Interviewer: We start from a nanobody against the biotin synthesis protein BioG of Porphyromonas.

The target sequence is: MNTLLHQYSSDIKAERLLIYFTGWGTTPEVVGHLSVPEGWDYLTCWDYTTLKDGDLPDLSQYRKVIVVAWSMGVWAADKLAHLFPEDTYGVAINGTPLPMHNDYGIPDLIFQGTLDGLNDENRARFDRRMCGGKSLLALYQSFSARSTDDLRDELLSVYEQVKGLDASTPSLAWRKAYVGTKDLIVPPDNQTNYWSRFGTEVRILDDIGHYPFTLFATWDEVL

The starting design is: QVQLQESGGGLVQAGGSLRLSCAASGRTENITIMAWFRQTPGKEREFVAAIFWDDGLTLYADSVKGRLTISRGNAKNTVSLQMNVLKPDDTAVYYCAAQVKSGRRYRSYWGQGTQVTVSS

Predicted structure:
Amino acid sequence: MNTLLHQYSSDIKAERLLIYFTGWGTTPEVVGHLSVPEGWDYLTCWDYTTLKDGDLPDLSQYRKVIVVAWSMGVWAADKLAHLFPEDTYGVAINGTPLPMHNDYGIPDLIFQGTLDGLNDENRARFDRRMCGGKSLLALYQSFSARSTDDLRDELLSVYEQVKGLDASTPSLAWRKAYVGTKDLIVPPDNQTNYWSRFGTEVRILDDIGHYPFTLFATWDEVL
Amino acid sequence: QVQLQESGGGLVQAGGSLRLSCAASGRTENITIMAWFRQTPGKEREFVAAIFWDDGLTLYADSVKGRLTISRGNAKNTVSLQMNVLKPDDTAVYYCAAQVKSGRRYRSYWGQGTQVTVSS
């Protein structure tokens, strides 16, 4: 897993950290317009081909940590929850801790087809489904792209770890889950099924697709 | 339920063409995707092609790209697989699959398969 720490000040040690886990096949550039709360350090995480405890920096300086995770990032954050301070909570966006599940994630036939059919042509078509419209697609395509082979390796690694898993109580204390009603990647009903079962507050984003971040200018609006 | 009925399998010479069809019946109101898989003796089942029901997005395995074409059939809840320039390596049992949203839950359904044999 790749990480990048953005310190609020070079002179003053921040005691508060926001951690962002991005979605499959993306980098934190896709949320680069969101301002971080004043006084907070900001850690961004991407590429879940391998998830190792050592991929995270030492968090012992922080008295407060909040996790925000998008799509596949929800699974990655939940898997690493044992590394966060005990009072850490999460905010989920268009995802669950079960990336592949007929009731709680991406349905298995769709997930399998996406993995096995992943190539340059099909990848471009998936970006269209994720964005839902020409202007949002154009914005999404302006970001730096990871290679298709890199995306395949990440998705295959996740598939091998999650195939045959059933739902269990999440490891992280998820306080809030945003669900876009036009999400064509992770079905909205599967997201609400998961979060309602485990007592997480669901916030509906009406007429919003899988990539919802143009709704916000600041992380404070999400948190 | 949903029942899937494949048709159009058979014996064909290498370089030939064949068209498979699959019709979904029963509780088919909310089909989300239909797909073709194939299985050769002694191997695991492999993905061939899929089509999303809402926007018509098609997916192809690299092994069949440019030779096989998935499309929606003229009949309601039907999918077709046009198979061109067939090779002996395309010999397999071809399975139709559908994913259906029933209430708030997704379920996968499979046909019984149709044999395709490509002779050299």

How does it sit?

Designer: Numbering each chain sequentially, the binder's F37, A97, Q99 and W110 surround target L109, while its I33 and F52 rest on target I110. In CDR2, D54 and D55 form salt bridges with target R129. In CDR3, basic residues pair with target D103 and D189, and Y106 lies against target P107 and P187. All structures and binding outcomes here are predictions, with no measurements behind them.

Interviewer: Each round builds on the best design so far, the template. What does D55H+Q99H+R104G do?

Designer: It brings a large predicted loss. The mutations replace side chains that form salt bridges to target R129 and D189 and a hydrogen bond to target N102. The variant cannot be placed reliably, and no single mutation can be blamed.

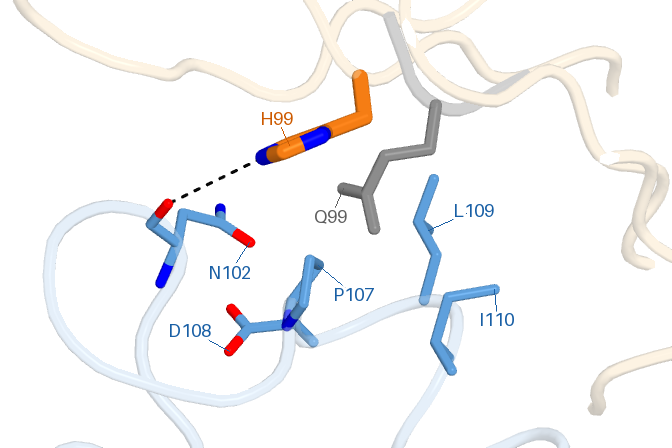
Q99H is shown with the old side chain gray, the new one orange, and target residues including N102, P107 and L109 blue. Throughout, dashed lines are the polar contacts of just the one model drawn; the discussion ignores those that don't recur across predictions.

Interviewer: And L57N?

Designer: Predicted affinity holds about level, so the template stays. The CDR2 leucine lies against target R125 and R129, whereas asparagine only grazes R125. That packing seems dispensable.

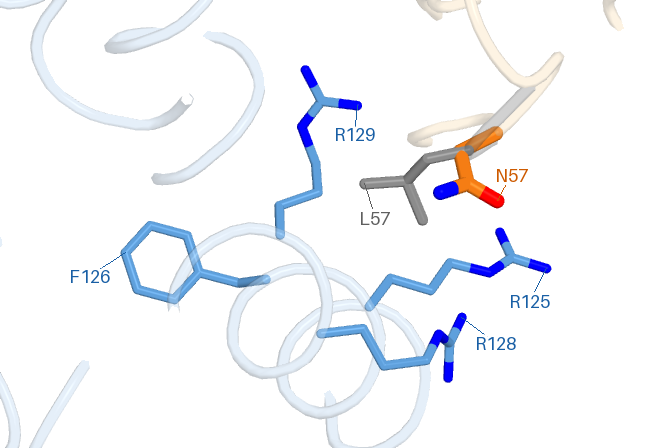
L57N appears with target R125, F126 and R129.

Interviewer: What about K101N?

Designer: It is expected to be a weaker binder. Neutral asparagine gives up this CDR3 lysine's salt bridge to target D189, and binder R105 also loses its bridge to target D103. Poorer charge pairing is the likely cost.

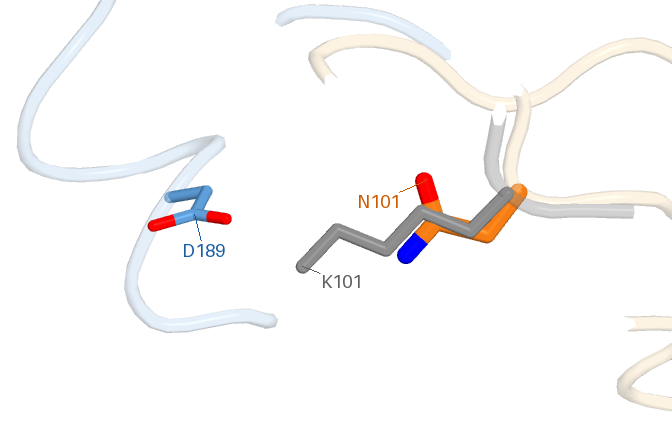
K101N is drawn with target D189.

Interviewer: How does I33L fare?

Designer: The modelled interface improves, and this becomes the template. Both side chains contact target I110 from CDR1, but binder Q99 now also reaches I110 and hydrogen-bonds to the backbone of target L109. Binder Y106 gains a backbone hydrogen bond with target N102. Moving the side chain's branch outward may let its neighbours settle better.

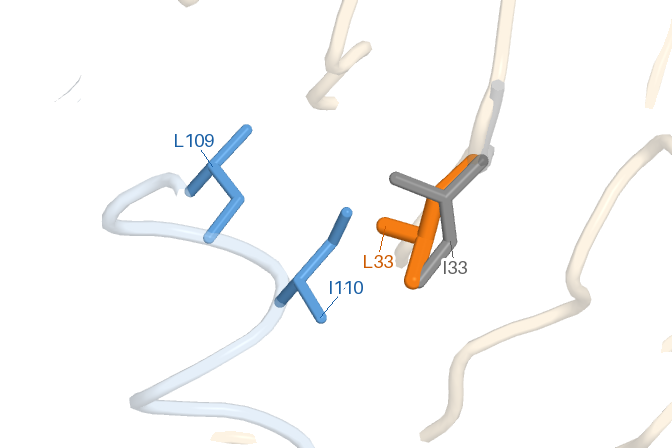
I33L is shown beside target L109 and I110.

Interviewer: And E29F, in the same loop?

Designer: Predicted affinity rises, and the mutation is carried forward. Neither residue holds a lasting contact with the target, and some CDR3 contacts disappear, including that new bond from Y106. The contacts don't explain this gain.

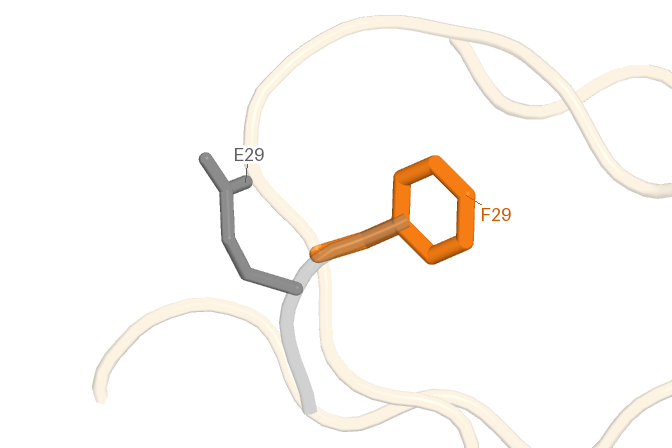
E29F is shown with no target residue near enough to draw.

Interviewer: What happens with S108V?

Designer: The calculation strongly disfavors it. In the template, this CDR3 serine hydrogen-bonds to target N102 and touches target L109. Valine, lacking a hydroxyl, keeps only the packing, and binder Q99 loses its hydrogen bonds to both residues. A branched, nonpolar group probably disturbs that polar network.

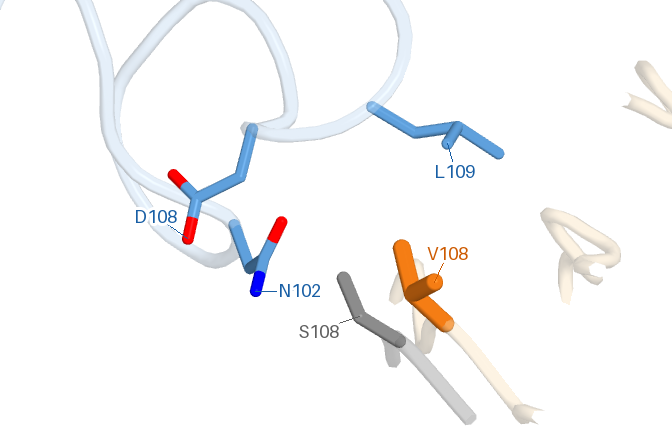
S108V appears with target N102, D108 and L109.

Interviewer: What does R104G do alone?

Designer: The prediction hardly moves, and arginine stays. Glycine drops the salt bridge to target D189 and the hydrogen bonds to target T192 and N193, so these apparently add little. This hints that the first round's loss involved the histidines, although the template differed.

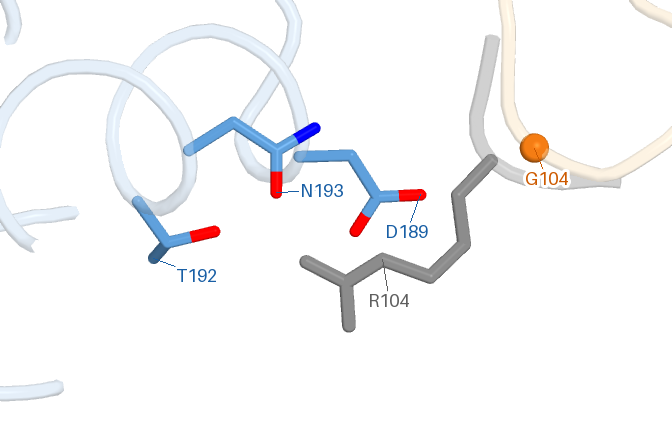
R104G is drawn with target D189, T192 and N193.

Interviewer: And L33P+F52N+D54I?

Designer: Predicted affinity falls sharply, and no dependable pose emerges. The template's L33 and F52 cover target I110, while its F52 and D54 hold target R129. Proline restricts the backbone, asparagine removes an aromatic surface and isoleucine removes a charge; any of these could contribute.

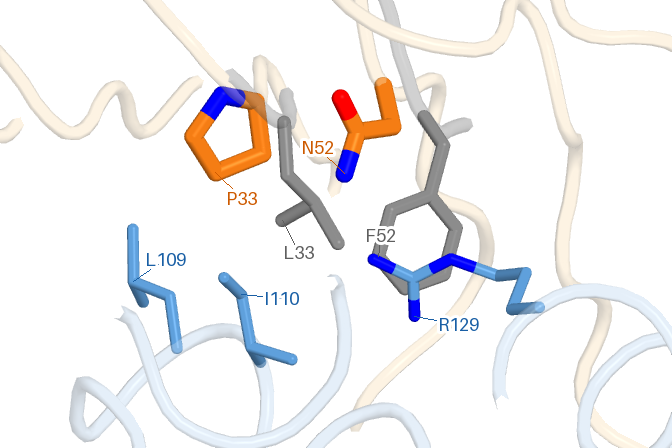
L33P and F52N are shown with target L109, I110 and R129.

Interviewer: What comes of T32A+G103D+R107K?

Designer: A predicted gain, and all three enter the template. Binder position 32 still only brushes target I110, and binder position 103 has no stable contact before or after. K107 gives up arginine's salt bridge to target D103 and just grazes target N102.

Meanwhile, CDR2 adjusts: D55 and T58 gain backbone hydrogen bonds to target R125 and N122 respectively, and binder L59 shifts from target N122 to G117. That may explain the gain, but no one mutation can take the credit.

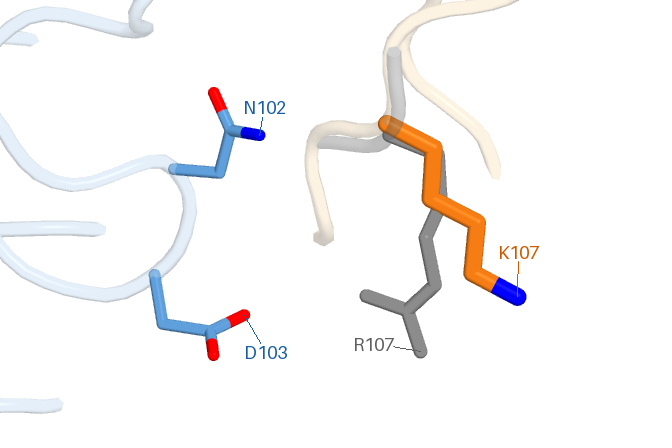
R107K appears with target N102 and D103.

Interviewer: How about Q99Y?

Designer: The modelled interface deteriorates badly. Tyrosine still lies against target P107 and I110, but loses glutamine's hydrogen bonds to target N102 and the L109 backbone. The new CDR2 backbone bonds go too. This site seems to suit a slim amide that can both donate and accept hydrogen bonds.

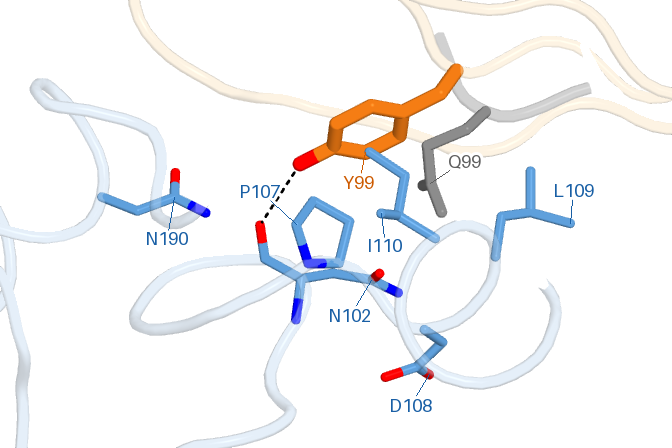
Q99Y is shown among target N102, P107, L109 and I110.

Interviewer: And Y106K?

Designer: It is expected to be a far weaker binder. The tyrosine nestles against target N102, P107, P187 and N190, while the lysine variant has no trustworthy placement. Aromatic rings stack well on prolines, which a flexible, charged chain probably cannot imitate.

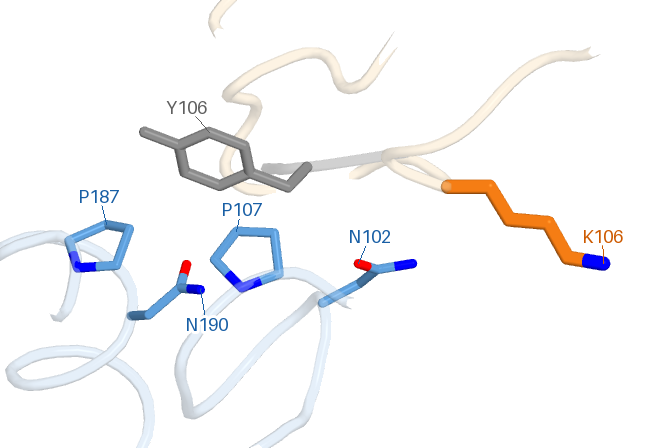
Y106K is laid onto the template's pose, with target N102, P107, P187 and N190.

Interviewer: What does G56Q change?

Designer: Next to nothing in predicted affinity, so glycine remains. Either residue only skims target R125 from CDR2, and the added amide finds no firm partner.

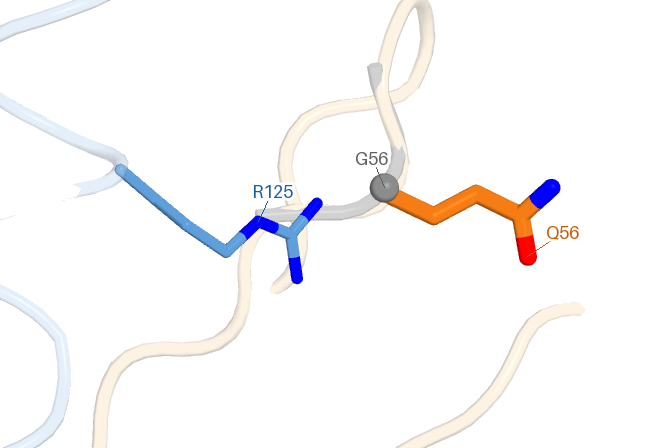
G56Q is drawn beside target R125.

Interviewer: What about D55W+G56T+S108M?

Designer: That is heavily disfavored by the calculation, which settles on no clear pose. Tryptophan removes a charge that pairs with target R129, and methionine adds bulk beside target L109. Both are plausible causes, but neither can be separated from the threonine.

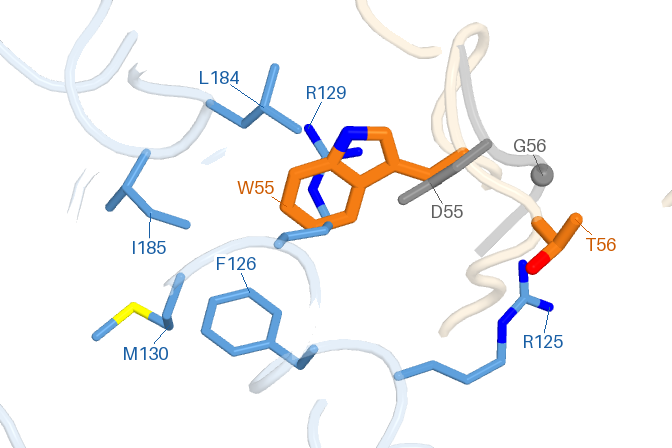
D55W and G56T are laid onto the template's pose, with target residues including R125, F126 and R129.

Interviewer: And R105L?

Designer: There is no clear predicted gain or loss, and the template stands. Leucine gives up the salt bridge to target D103, only brushing it and target N193, while binder K65 gains packing against target E121. The lost bridge looks optional.

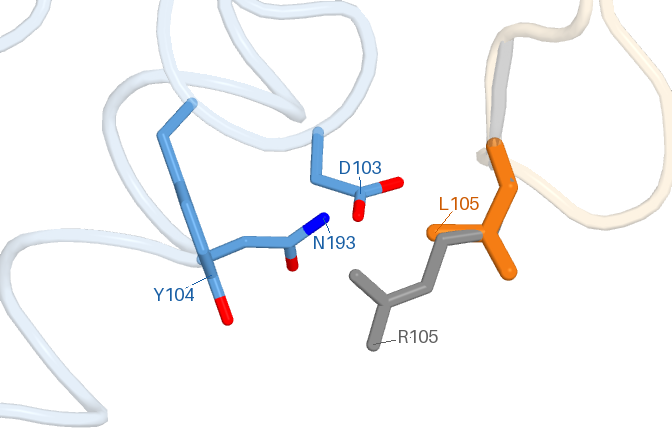
R105L appears with target D103, Y104 and N193.

Interviewer: How does F52R+L57F+R104G come out?

Designer: Predicted affinity falls. Binder position 52 trades packing on target I110 and R129 for a hydrogen bond to target T114, and puts a positive charge near R129. Position 57 swaps target F126 for N122, and position 104 loses its bridge to target D189. Since R104G alone was neutral earlier, repulsion and lost packing at 52 are reasonable suspects, though unproven.

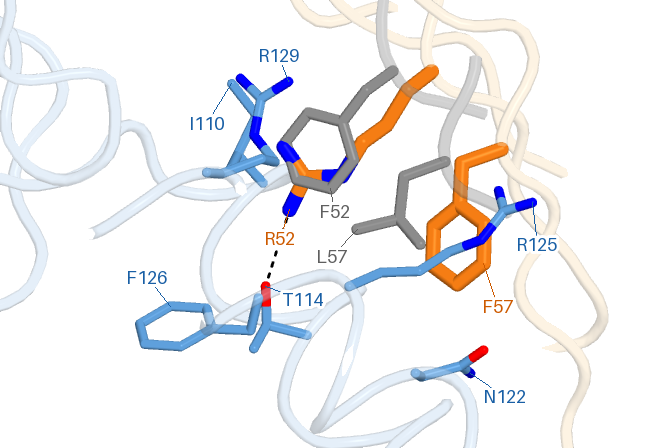
F52R and L57F are shown with target I110, T114, N122, R125 and R129.

Interviewer: What about K107N?

Designer: The modelled interface is about as good as before, so lysine stays. Both residues make only glancing contact with target N102, suggesting that this position needs no charge.

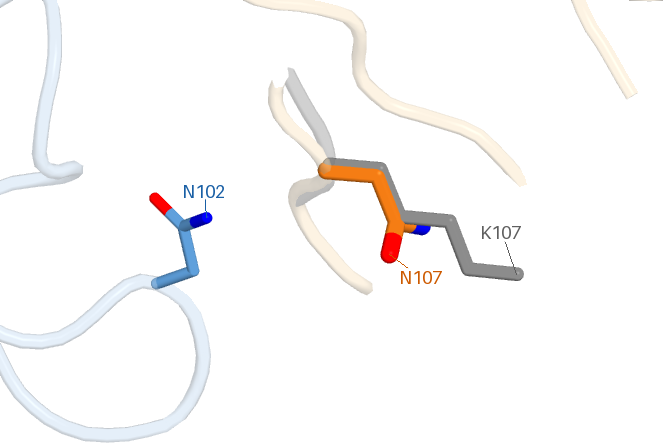
K107N is drawn with target N102.

Interviewer: And F52W+R105T+S108A?

Designer: A predicted loss. Tryptophan keeps the contacts with target I110 and R129, threonine replaces a salt bridge with hydrogen bonds to target D103 and the N102 backbone, and alanine scarcely reaches target L109. Binder F37 and L57 also lose packing on target Q112 and F126 respectively. A looser fit may be responsible, but no mutation is isolated.

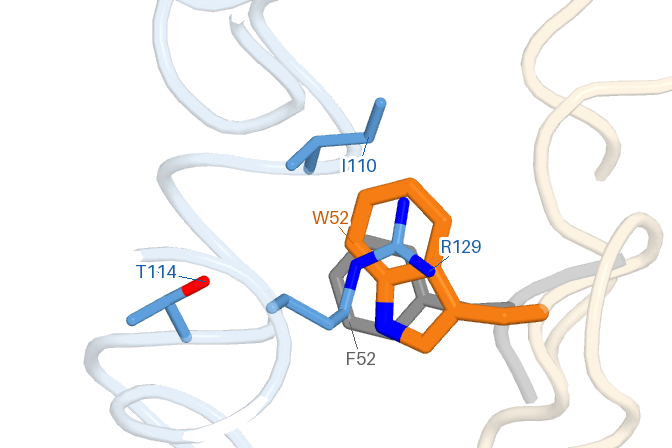
F52W appears with target I110, T114 and R129.

Interviewer: Which design is best overall?

Designer: The one carrying E29F+T32A+I33L+G103D+R107K, which is expected to be a much stronger binder than the start and has a confidently modelled interface.

Its sequence is: QVQLQESGGGLVQAGGSLRLSCAASGRTFNIALMAWFRQTPGKEREFVAAIFWDDGLTLYADSVKGRLTISRGNAKNTVSLQMNVLKPDDTAVYYCAAQVKSDRRYKSYWGQGTQVTVSS

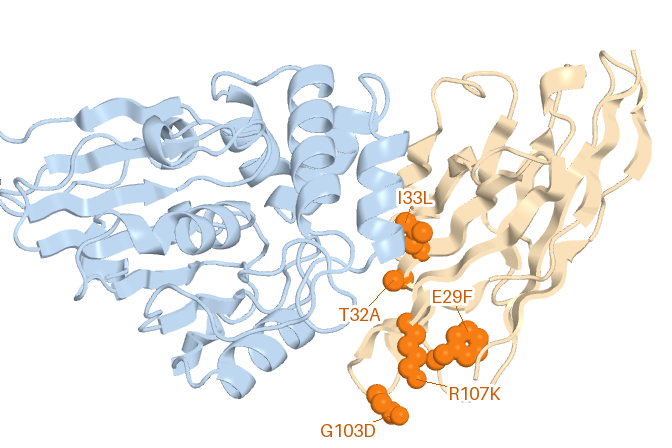
The whole final complex shows the target in pale blue, the binder in pale orange and the side chains that differ from the start as orange spheres.

Interviewer: So what does this target want from a binder?

Designer: The predictions favor hydrophobic cover over target L109 and I110, supplied by binder F37, F52, A97, W110 and leucine rather than isoleucine at 33. Single mutations argue most strongly for keeping the binder's glutamine at 99, small polar serine at 108 and aromatic tyrosine at 106. Phenylalanine at 29 is also favored, for unclear reasons.

Around that core, the favored designs pair binder K101 with target D189 and binder D54 and D55 with target R129, though those aspartates are never changed alone. Binder positions 56, 57, 104, 105 and 107 each tolerate a substitution, so not every salt bridge seems to matter. The predictions advise against extra bulk at 99 or 108, losing the ring at 106 or the charge at 101 and, more tentatively, placing a positive charge beside target R129.